Designing a minibinder for Aspergillus hydrophobic surface binding protein A

The target is hydrophobic surface binding protein A from Aspergillus: MYLLQPFLTFFLLTLTTCTPIPTPRTRDATAVINDLSKITTDLSALTKSIVAYNGGIPAALDIQVKEMVVENDLDQATRDTIAAPPFTVSESAATTTALLGLEPDVKTALVTLVQKKPLVDEARIGAIVRMNLVNLRSRTGSLSTALQNKATAVDKDTLASKTTELNAGFDTAIRVYS

The starting design is a minibinder of 69 residues: SEDIEEMKQEIRDLKGTMKEVKKETKEEVKENKKAGDKKKLKASEQKLKLIKQFLPKLDEGLEKLDAEE

Here is the predicted structure of the unmutated complex.
Amino acid sequence: MYLLQPFLTFFLLTLTTCTPIPTPRTRDATAVINDLSKITTDLSALTKSIVAYNGGIPAALDIQVKEMVVENDLDQATRDTIAAPPFTVSESAATTTALLGLEPDVKTALVTLVQKKPLVDEARIGAIVRMNLVNLRSRTGSLSTALQNKATAVDKDTLASKTTELNAGFDTAIRVYS
Amino acid sequence: SEDIEEMKQEIRDLKGTMKEVKKETKEEVKENKKAGDKKKLKASEQKLKLIKQFLPKLDEGLEKLDAEE
């Protein structure tokens, strides 16, 4: 009897320190990293569809679906980042690298939309492209702000600088479609 | 660049097109339910969900353009 009580107390303390708190409301950096990976995949698909665009409404609607998927992915990442505790150094580096990794596809999509303005104007969807550009700029900024609030001081500065560069690219494309 | 009224008309025209696509997608959902095709049903339901999210965004675009006048 008395030998089991000390043994059981030790096991309960061990289990308590090893088990997570039930039903956390917060997200962690793993969820954020997974969300950023999904953005990367869906942005690549969106960018490829923009590069393949040769005019017309049917193809533009297919692109629009992909754009909305990216908007939803950005919103999910932002929610999960806000809910997450502050990042460790490793988590901060991983999430910062993931955001920076979006830049090639963002730049390709923006340059391509500018080049394809005559096709967009022929389809009479320039206002929709402008609306999408404004929305993606805003959501990218919101995600970057959320990441900055969880990141290390160095990574915060990196994220802010990159977001300024991305915004300049968005603003150039928005001006073309204004 | 386009003037505000031309941009509004573009959004109105696309809104009309998207309402037709919504109607067609609703029929697609009904057909996929009848056929019992779970993969096609999920795809058509996701398409319908995205169209339902897009229509309010077009209305927001019109409201923002009205405010720019």
């Amino acid at each position: 009897m008395y030998l089991l009580q000390p043994f059981l107390t030790f096991f309960l303390l061990t289990l308590t320190t090893c088990t997570p708190i039930p039903t956390p409301r917060t997200r962690d950096a793993t969820a954020v990293i997974n969300d950023l990976s999904k953005i990367t995949t869906d942005l690549s698909a969106l960018t490829k569809s923009i590069v393949a665009y040769n005019g017309g409404i049917p193809a533009a609607l297919d692109i629009q679906v992909k754009e909305m998927v990216v908007e939803n992915d950005l919103d999910q990442a932002t929610r999960d980042t806000i809910a997450a505790p502050p990042f460790t150094v490793s988590e901060s580096a991983a999430t910062t690298t993931a955001l920076l990794g979006l830049e090639p596809d963002v730049k390709t999509a923006l340059v391509t939309l500018v080049q394809k303005k005559p096709l967009v104007d022929e389809a009479r969807i320039g206002a929709i492209v402008r609306m999408n550009l404004v929305n993606l700029r805003s959501r990218t900024g919101s995600l970057s702000t959320a990441l900055q609030n969880k990141a290390t001081a160095v990574d915060k500065d990196t994220l802010a600088s990159k977001t300024t560069e991305l915004n300049a690219g968005f603003d150039t494309a928005i001006r073309v479609y204004s | 660049s386009e003037d505000i009224e031309e941009m509004k008309q573009e959004i109105r025209d696309l809104k009309g097109t998207m309402k037709e696509v919504k109607k067609e997608t609703k029929e697609e959902v009904k057909e996929n339910k009848k056929a019992g095709d779970k993969k096609k049903l999920k795809a058509s339901e996701q398409k319908l969900k995205l169209i339902k999210q897009f229509l309010p965004k077009l209305d927001e675009g019109l409201e923002k353009l009205d405010a720019e006048e």

The target's site is mostly helical. Leu61, Val65, Met68, Ala127, Ile128 and Met131 form a hydrophobic surface, accompanied by the charged Glu71, Arg124 and Arg130. The binder's first helix lies mainly against target residues 124 to 128, while its second runs past the target's Met68 and reaches Arg130.

Nothing here is measured in a lab: every structure and outcome is a computed prediction. Each design is made from the best one so far, called the template, and compared with it.

1. What does histidine in place of Phe54 do in the binder's second helix? The modelled interaction gets much weaker. Phe54 rests against the target's Gln64 and Met68, whereas the histidine design cannot be placed reliably. A smaller, more polar ring probably suits the methionine less well.

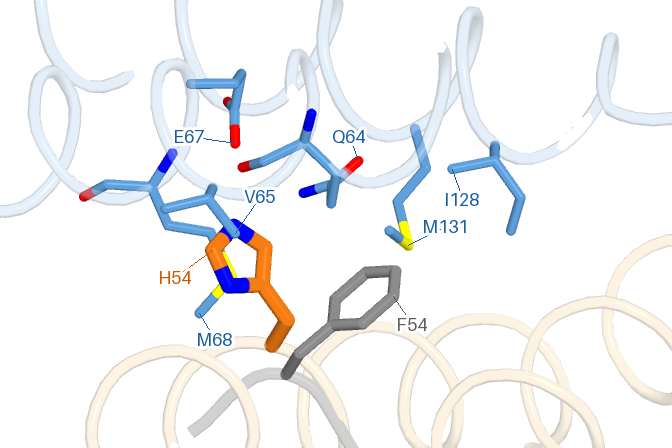
Histidine (orange) in place of Phe54 (gray), laid onto the earlier pose, with target residues including Gln64, Met68 and Ile128 in blue. Only one of the repeated predictions is pictured each time, with dashes for its possible hydrogen bonds; some don't hold up in repeat predictions, and the text doesn't count them.

2. How does the binder fare with glutamate in place of Asp13 and isoleucine in place of Leu50? It comes out behind in the prediction. In the template, Asp13 on the first helix forms a salt bridge with the target's Arg124, and Leu50 on the second touches the target's Met68. Both substitutions preserve chemistry while altering shape, but with no dependable pose and neither tested alone, the cause stays open.

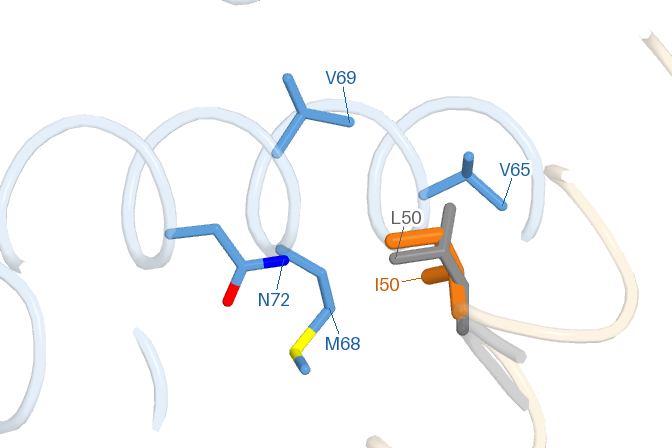
Isoleucine in place of Leu50, with the target's Val65, Met68, Val69 and Asn72.

3. What about proline in place of Glu10, in the binder's first helix? Predicted binding is far weaker. Glu10 lies against the target's Arg124 and hydrogen-bonds to the backbone of its Gly126 and Ala127. The new pose is uncertain, but proline probably forfeits those bonds and may also kink the helix.

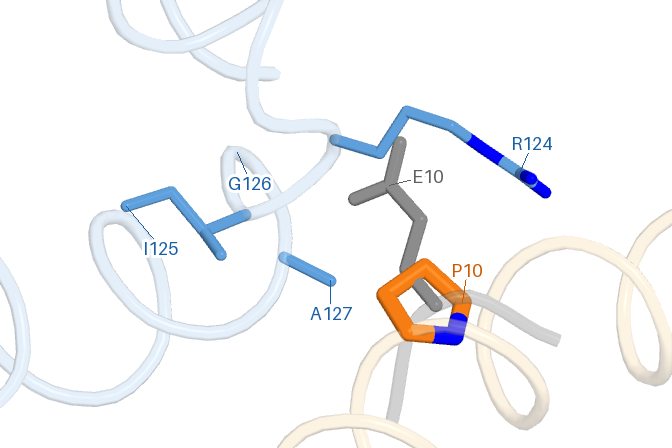
Proline in place of Glu10, beside the target's Arg124 through Ala127.

4. Does phenylalanine in place of Ile11, the next binder residue, help or hurt? This design is a poorer predicted binder. Ile11 sits against the target's Ala127 and Ile128, and the phenylalanine design has no trustworthy placement. Both side chains are hydrophobic, so the ring's size or shape is the likelier problem.

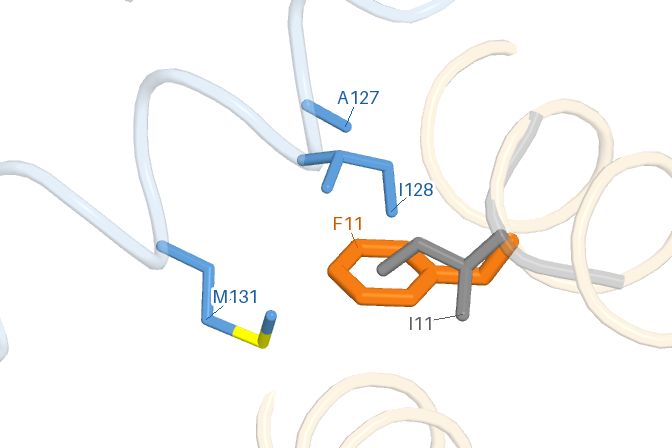
Phenylalanine in place of Ile11, with the target's Ala127, Ile128 and Met131.

5. What follows from phenylalanine in place of Glu68, at the end of the binder's second helix? The design comes out far behind in the prediction. Glu68 forms a salt bridge with the target's Arg130. The new contacts are unclear, but an uncharged ring cannot make that bridge, which may account for the loss.

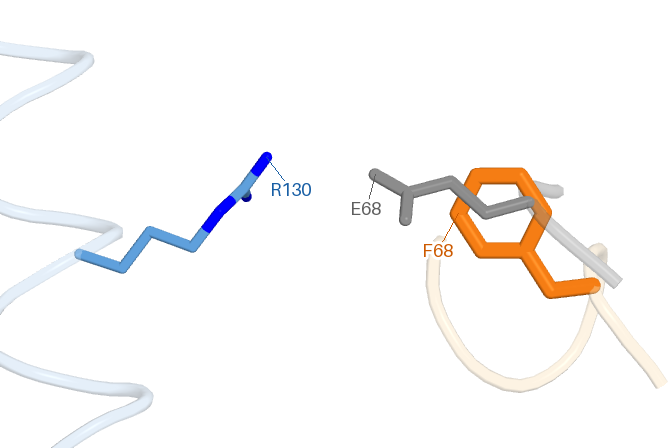
Phenylalanine in place of Glu68, with the target's Arg130.

6. And with aspartate in place of Glu68? Predicted binding is weaker, though the drop is smaller than with phenylalanine. No reliable pose shows whether the bridge to the target's Arg130 survives. Aspartate keeps the charge but is one carbon shorter, suggesting that both charge and reach matter.

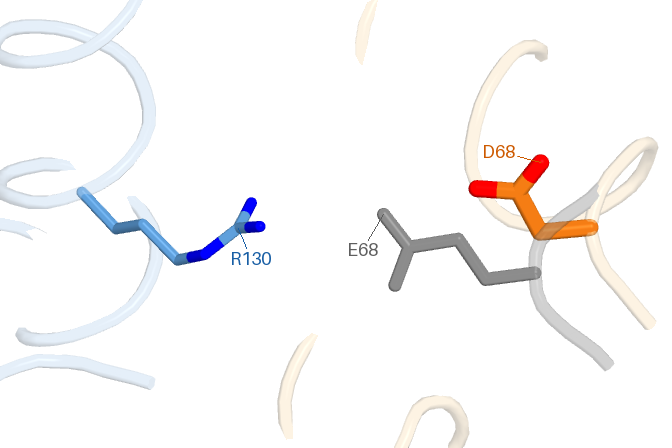
Aspartate in place of Glu68, with the target's Arg130.

7. What does asparagine in place of Leu50 do to the binder? The modelled interaction gets stronger, and this design becomes the template. Where leucine touches the target's Met68, asparagine meets its Val65. It may let the second helix settle differently, though these contacts do not explain why a polar side chain is preferred.

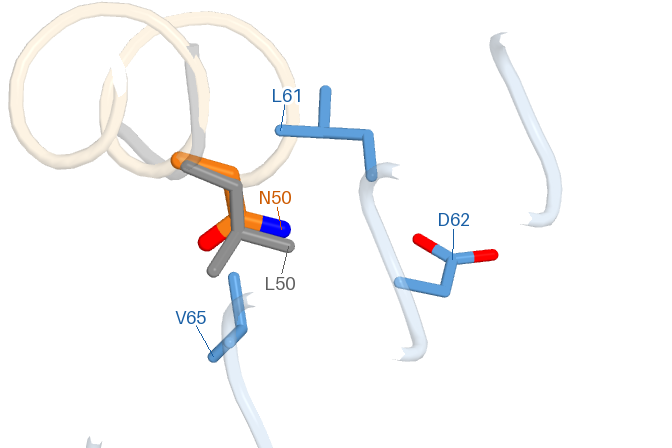
Asparagine in place of Leu50, with the old binder laid onto the new pose, near the target's Leu61, Asp62 and Val65.

8. How does phenylalanine in place of Ile51 fare, one residue further along the binder? It makes a much poorer predicted binder. Ile51 only grazes the target's Leu61, and the new design's placement is uncertain. The ring might crowd the interface or disturb the binder's own helices, but so light a contact gives no clear explanation.

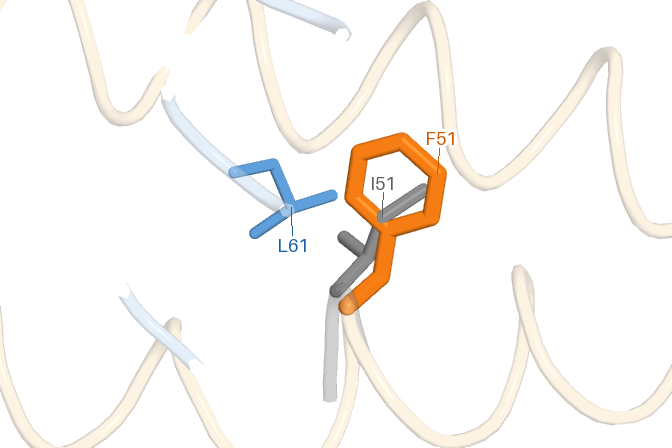
Phenylalanine in place of Ile51, with the target's Leu61.

9. What happens with lysine in place of Asp3, early in the binder's first helix? The design comes out ahead in the prediction, so Lys3 joins Asn50 in the template. Aspartate has no consistent partner on the target, while lysine rests against the target's last residue, Ser178. Its greater length, and perhaps its positive charge, may suit this end of the chain.

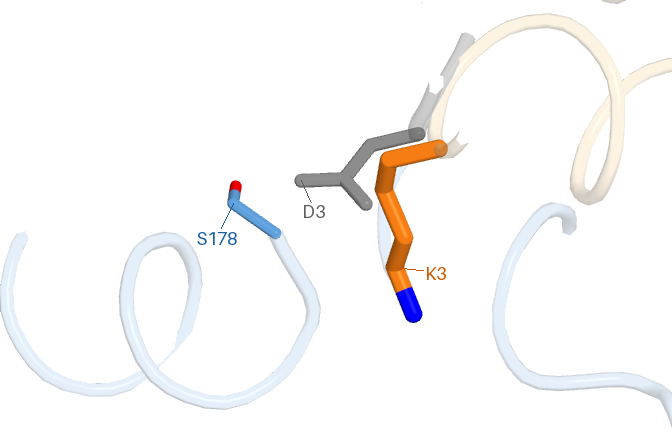
Lysine in place of Asp3, with the target's Ser178.

10. Where does aspartate in place of Phe54 leave the binder? Predicted binding is much weaker. In the current template, the ring contacts the target's Leu61, Gln64 and Ile128, while the aspartate design finds no convincing pose. Together with the histidine result, this suggests that the patch needs a large, nonpolar partner.

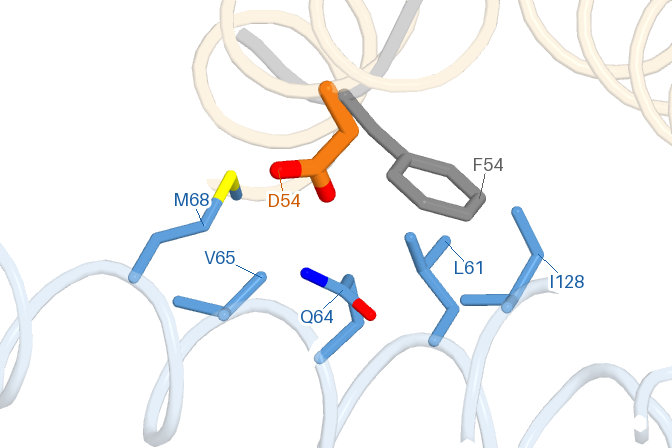
Aspartate in place of Phe54, laid onto the earlier pose, with target residues including Leu61, Gln64 and Ile128.

11. What is the effect of arginine in place of Glu10? The modelled interaction gets far weaker. The template's glutamate touches the target's Arg124 and Ile125 and hydrogen-bonds to the backbone of its Gly126 and Ala127. Arginine's contacts cannot be read reliably, but it is ill suited to accepting hydrogen bonds and may be repelled by Arg124.

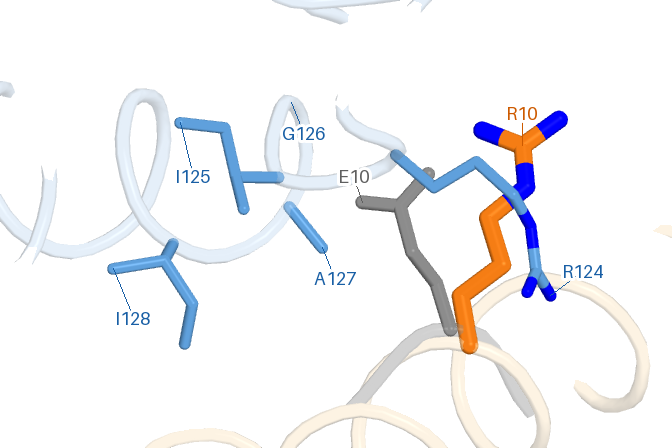
Arginine in place of Glu10, laid onto the earlier pose, beside the target's Arg124 through Ile128.

12. What if the first helix has arginine in place of Lys3 and valine in place of Leu14? This is a better predicted binder, and both substitutions enter the template. Arg3 still touches the target's Ser178 and adds hydrogen bonds to the backbone of its Tyr177 and Ser178. Val14 keeps leucine's contact with the target's Ile128 but loses its Ile57. Elsewhere, the binder's Glu10 gains the target's Ala127, and the binder's Gln53 and Phe54 gain the target's Met68. The binder's Asp13 and Leu58 stop resting against the target's Arg124 and Ile128, respectively. The new hydrogen bonds plausibly contribute, but neither substitution can be credited alone.

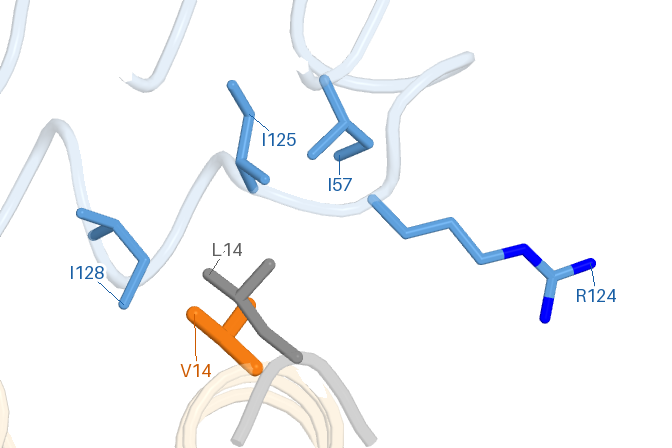
Valine in place of Leu14, with the target's Ile57, Arg124, Ile125 and Ile128.

13. How does the binder respond to glutamine in place of Glu10 and histidine in place of Lys64? Predicted binding is about the same, and the template stays unchanged. Gln10 keeps glutamate's contacts, including the hydrogen bonds to the target's Gly126 and Ala127. On the second helix, Lys64 hydrogen-bonds to the target's Asn135, whereas histidine merely brushes its Arg130 and Val134. Unless the substitutions offset each other, hydrogen bonding seems to matter more than charge at binder position 10.

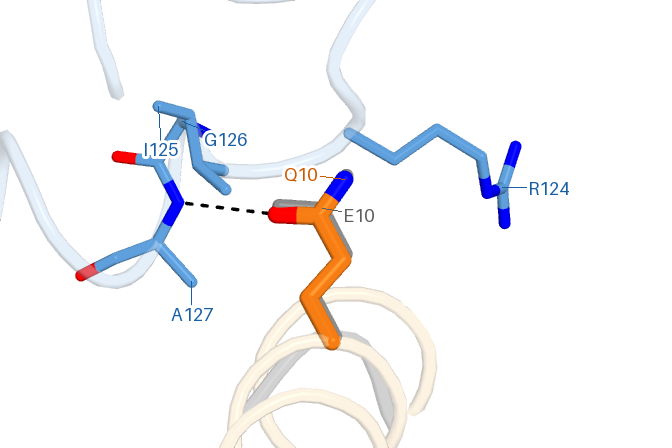
Glutamine in place of Glu10, beside the target's Arg124 through Ala127.

14. What comes of tyrosine in place of Gln53 and phenylalanine in place of Lys57, both in the binder's second helix? The design falls far behind in the prediction. Tyrosine touches the target's Met68, as glutamine does. Phe57 lies against the target's Gln64, Met68 and Met131, but lacks lysine's salt bridge to its Glu71. The binder's Leu58 gains the target's Ile128, while the binder's Glu10 and Ile11 lose packing with the target's Ala127 and Ile128, respectively. The missing bridge and a looser first helix may outweigh the new packing, though each substitution's share is unknown.

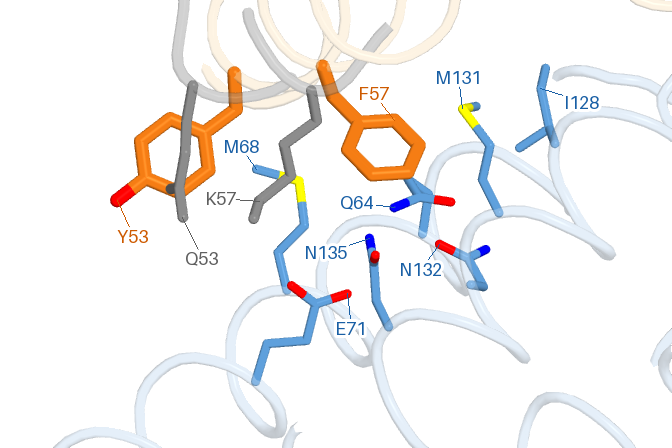
Phenylalanine in place of Lys57 and tyrosine in place of Gln53, with target residues including Gln64, Met68, Glu71 and Met131.

15. What does arginine in place of Leu58 do on the same helix? Predicted binding is much weaker. Leucine rests on the target's Met131, whereas arginine touches its Ile128 and hydrogen-bonds to its Gln64. The binder's Phe54 trades the target's Met68 for Leu61, and the binder's Arg3 and Ile11 lose the target's Tyr177 and Ile128, respectively. A long, charged side chain on this hydrophobic surface probably unsettles the wider interface.

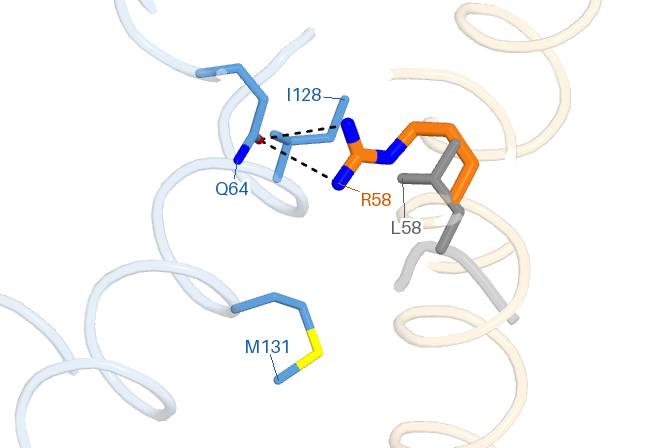
Arginine in place of Leu58, with the target's Gln64, Ile128 and Met131.

The best design overall is design 12, a far better predicted binder than the start, with a confidently modelled interface. It carries arginine in place of Asp3, valine in place of Leu14 and asparagine in place of Leu50.

Its sequence is: SERIEEMKQEIRDVKGTMKEVKKETKEEVKENKKAGDKKKLKASEQKLKNIKQFLPKLDEGLEKLDAEE

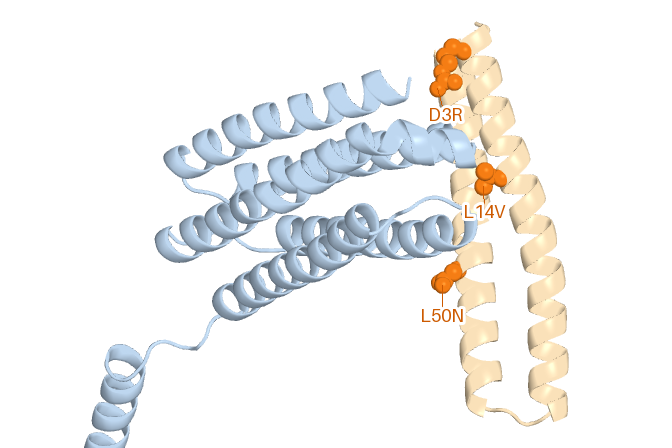
The final complex, with the target pale blue, the binder pale orange and the side chains that differ from the start as orange spheres.

Against this target, the predictions favor a nonpolar center. The binder's Phe54 covers the target's Gln64, Met68 and Ile128, and the binder's Leu58 meets the target's Met131. On the first helix, Ile11 and Val14 lie against the target's Ile128, flanked by the binder's untested Met7 and Met18.

Around that center, they favor polar binder side chains with suitable reach. These are a long, basic residue at position 3 for the target's chain end, a hydrogen-bond acceptor such as glutamate or glutamine at 10 for the backbone of Gly126 and Ala127, asparagine at 50 beside Val65, and glutamate at 68 for Arg130. Lysine at 57, paired with the target's Glu71, is probably worth keeping too.

The predictions argue against polar or charged replacements at binder position 54, arginine at 58, proline or arginine at 10, and a shorter acid at 68. They also disfavor phenylalanine at 11, 51 or 68, and aromatic rings at 53 and 57 together, despite the hydrophobic character of the site.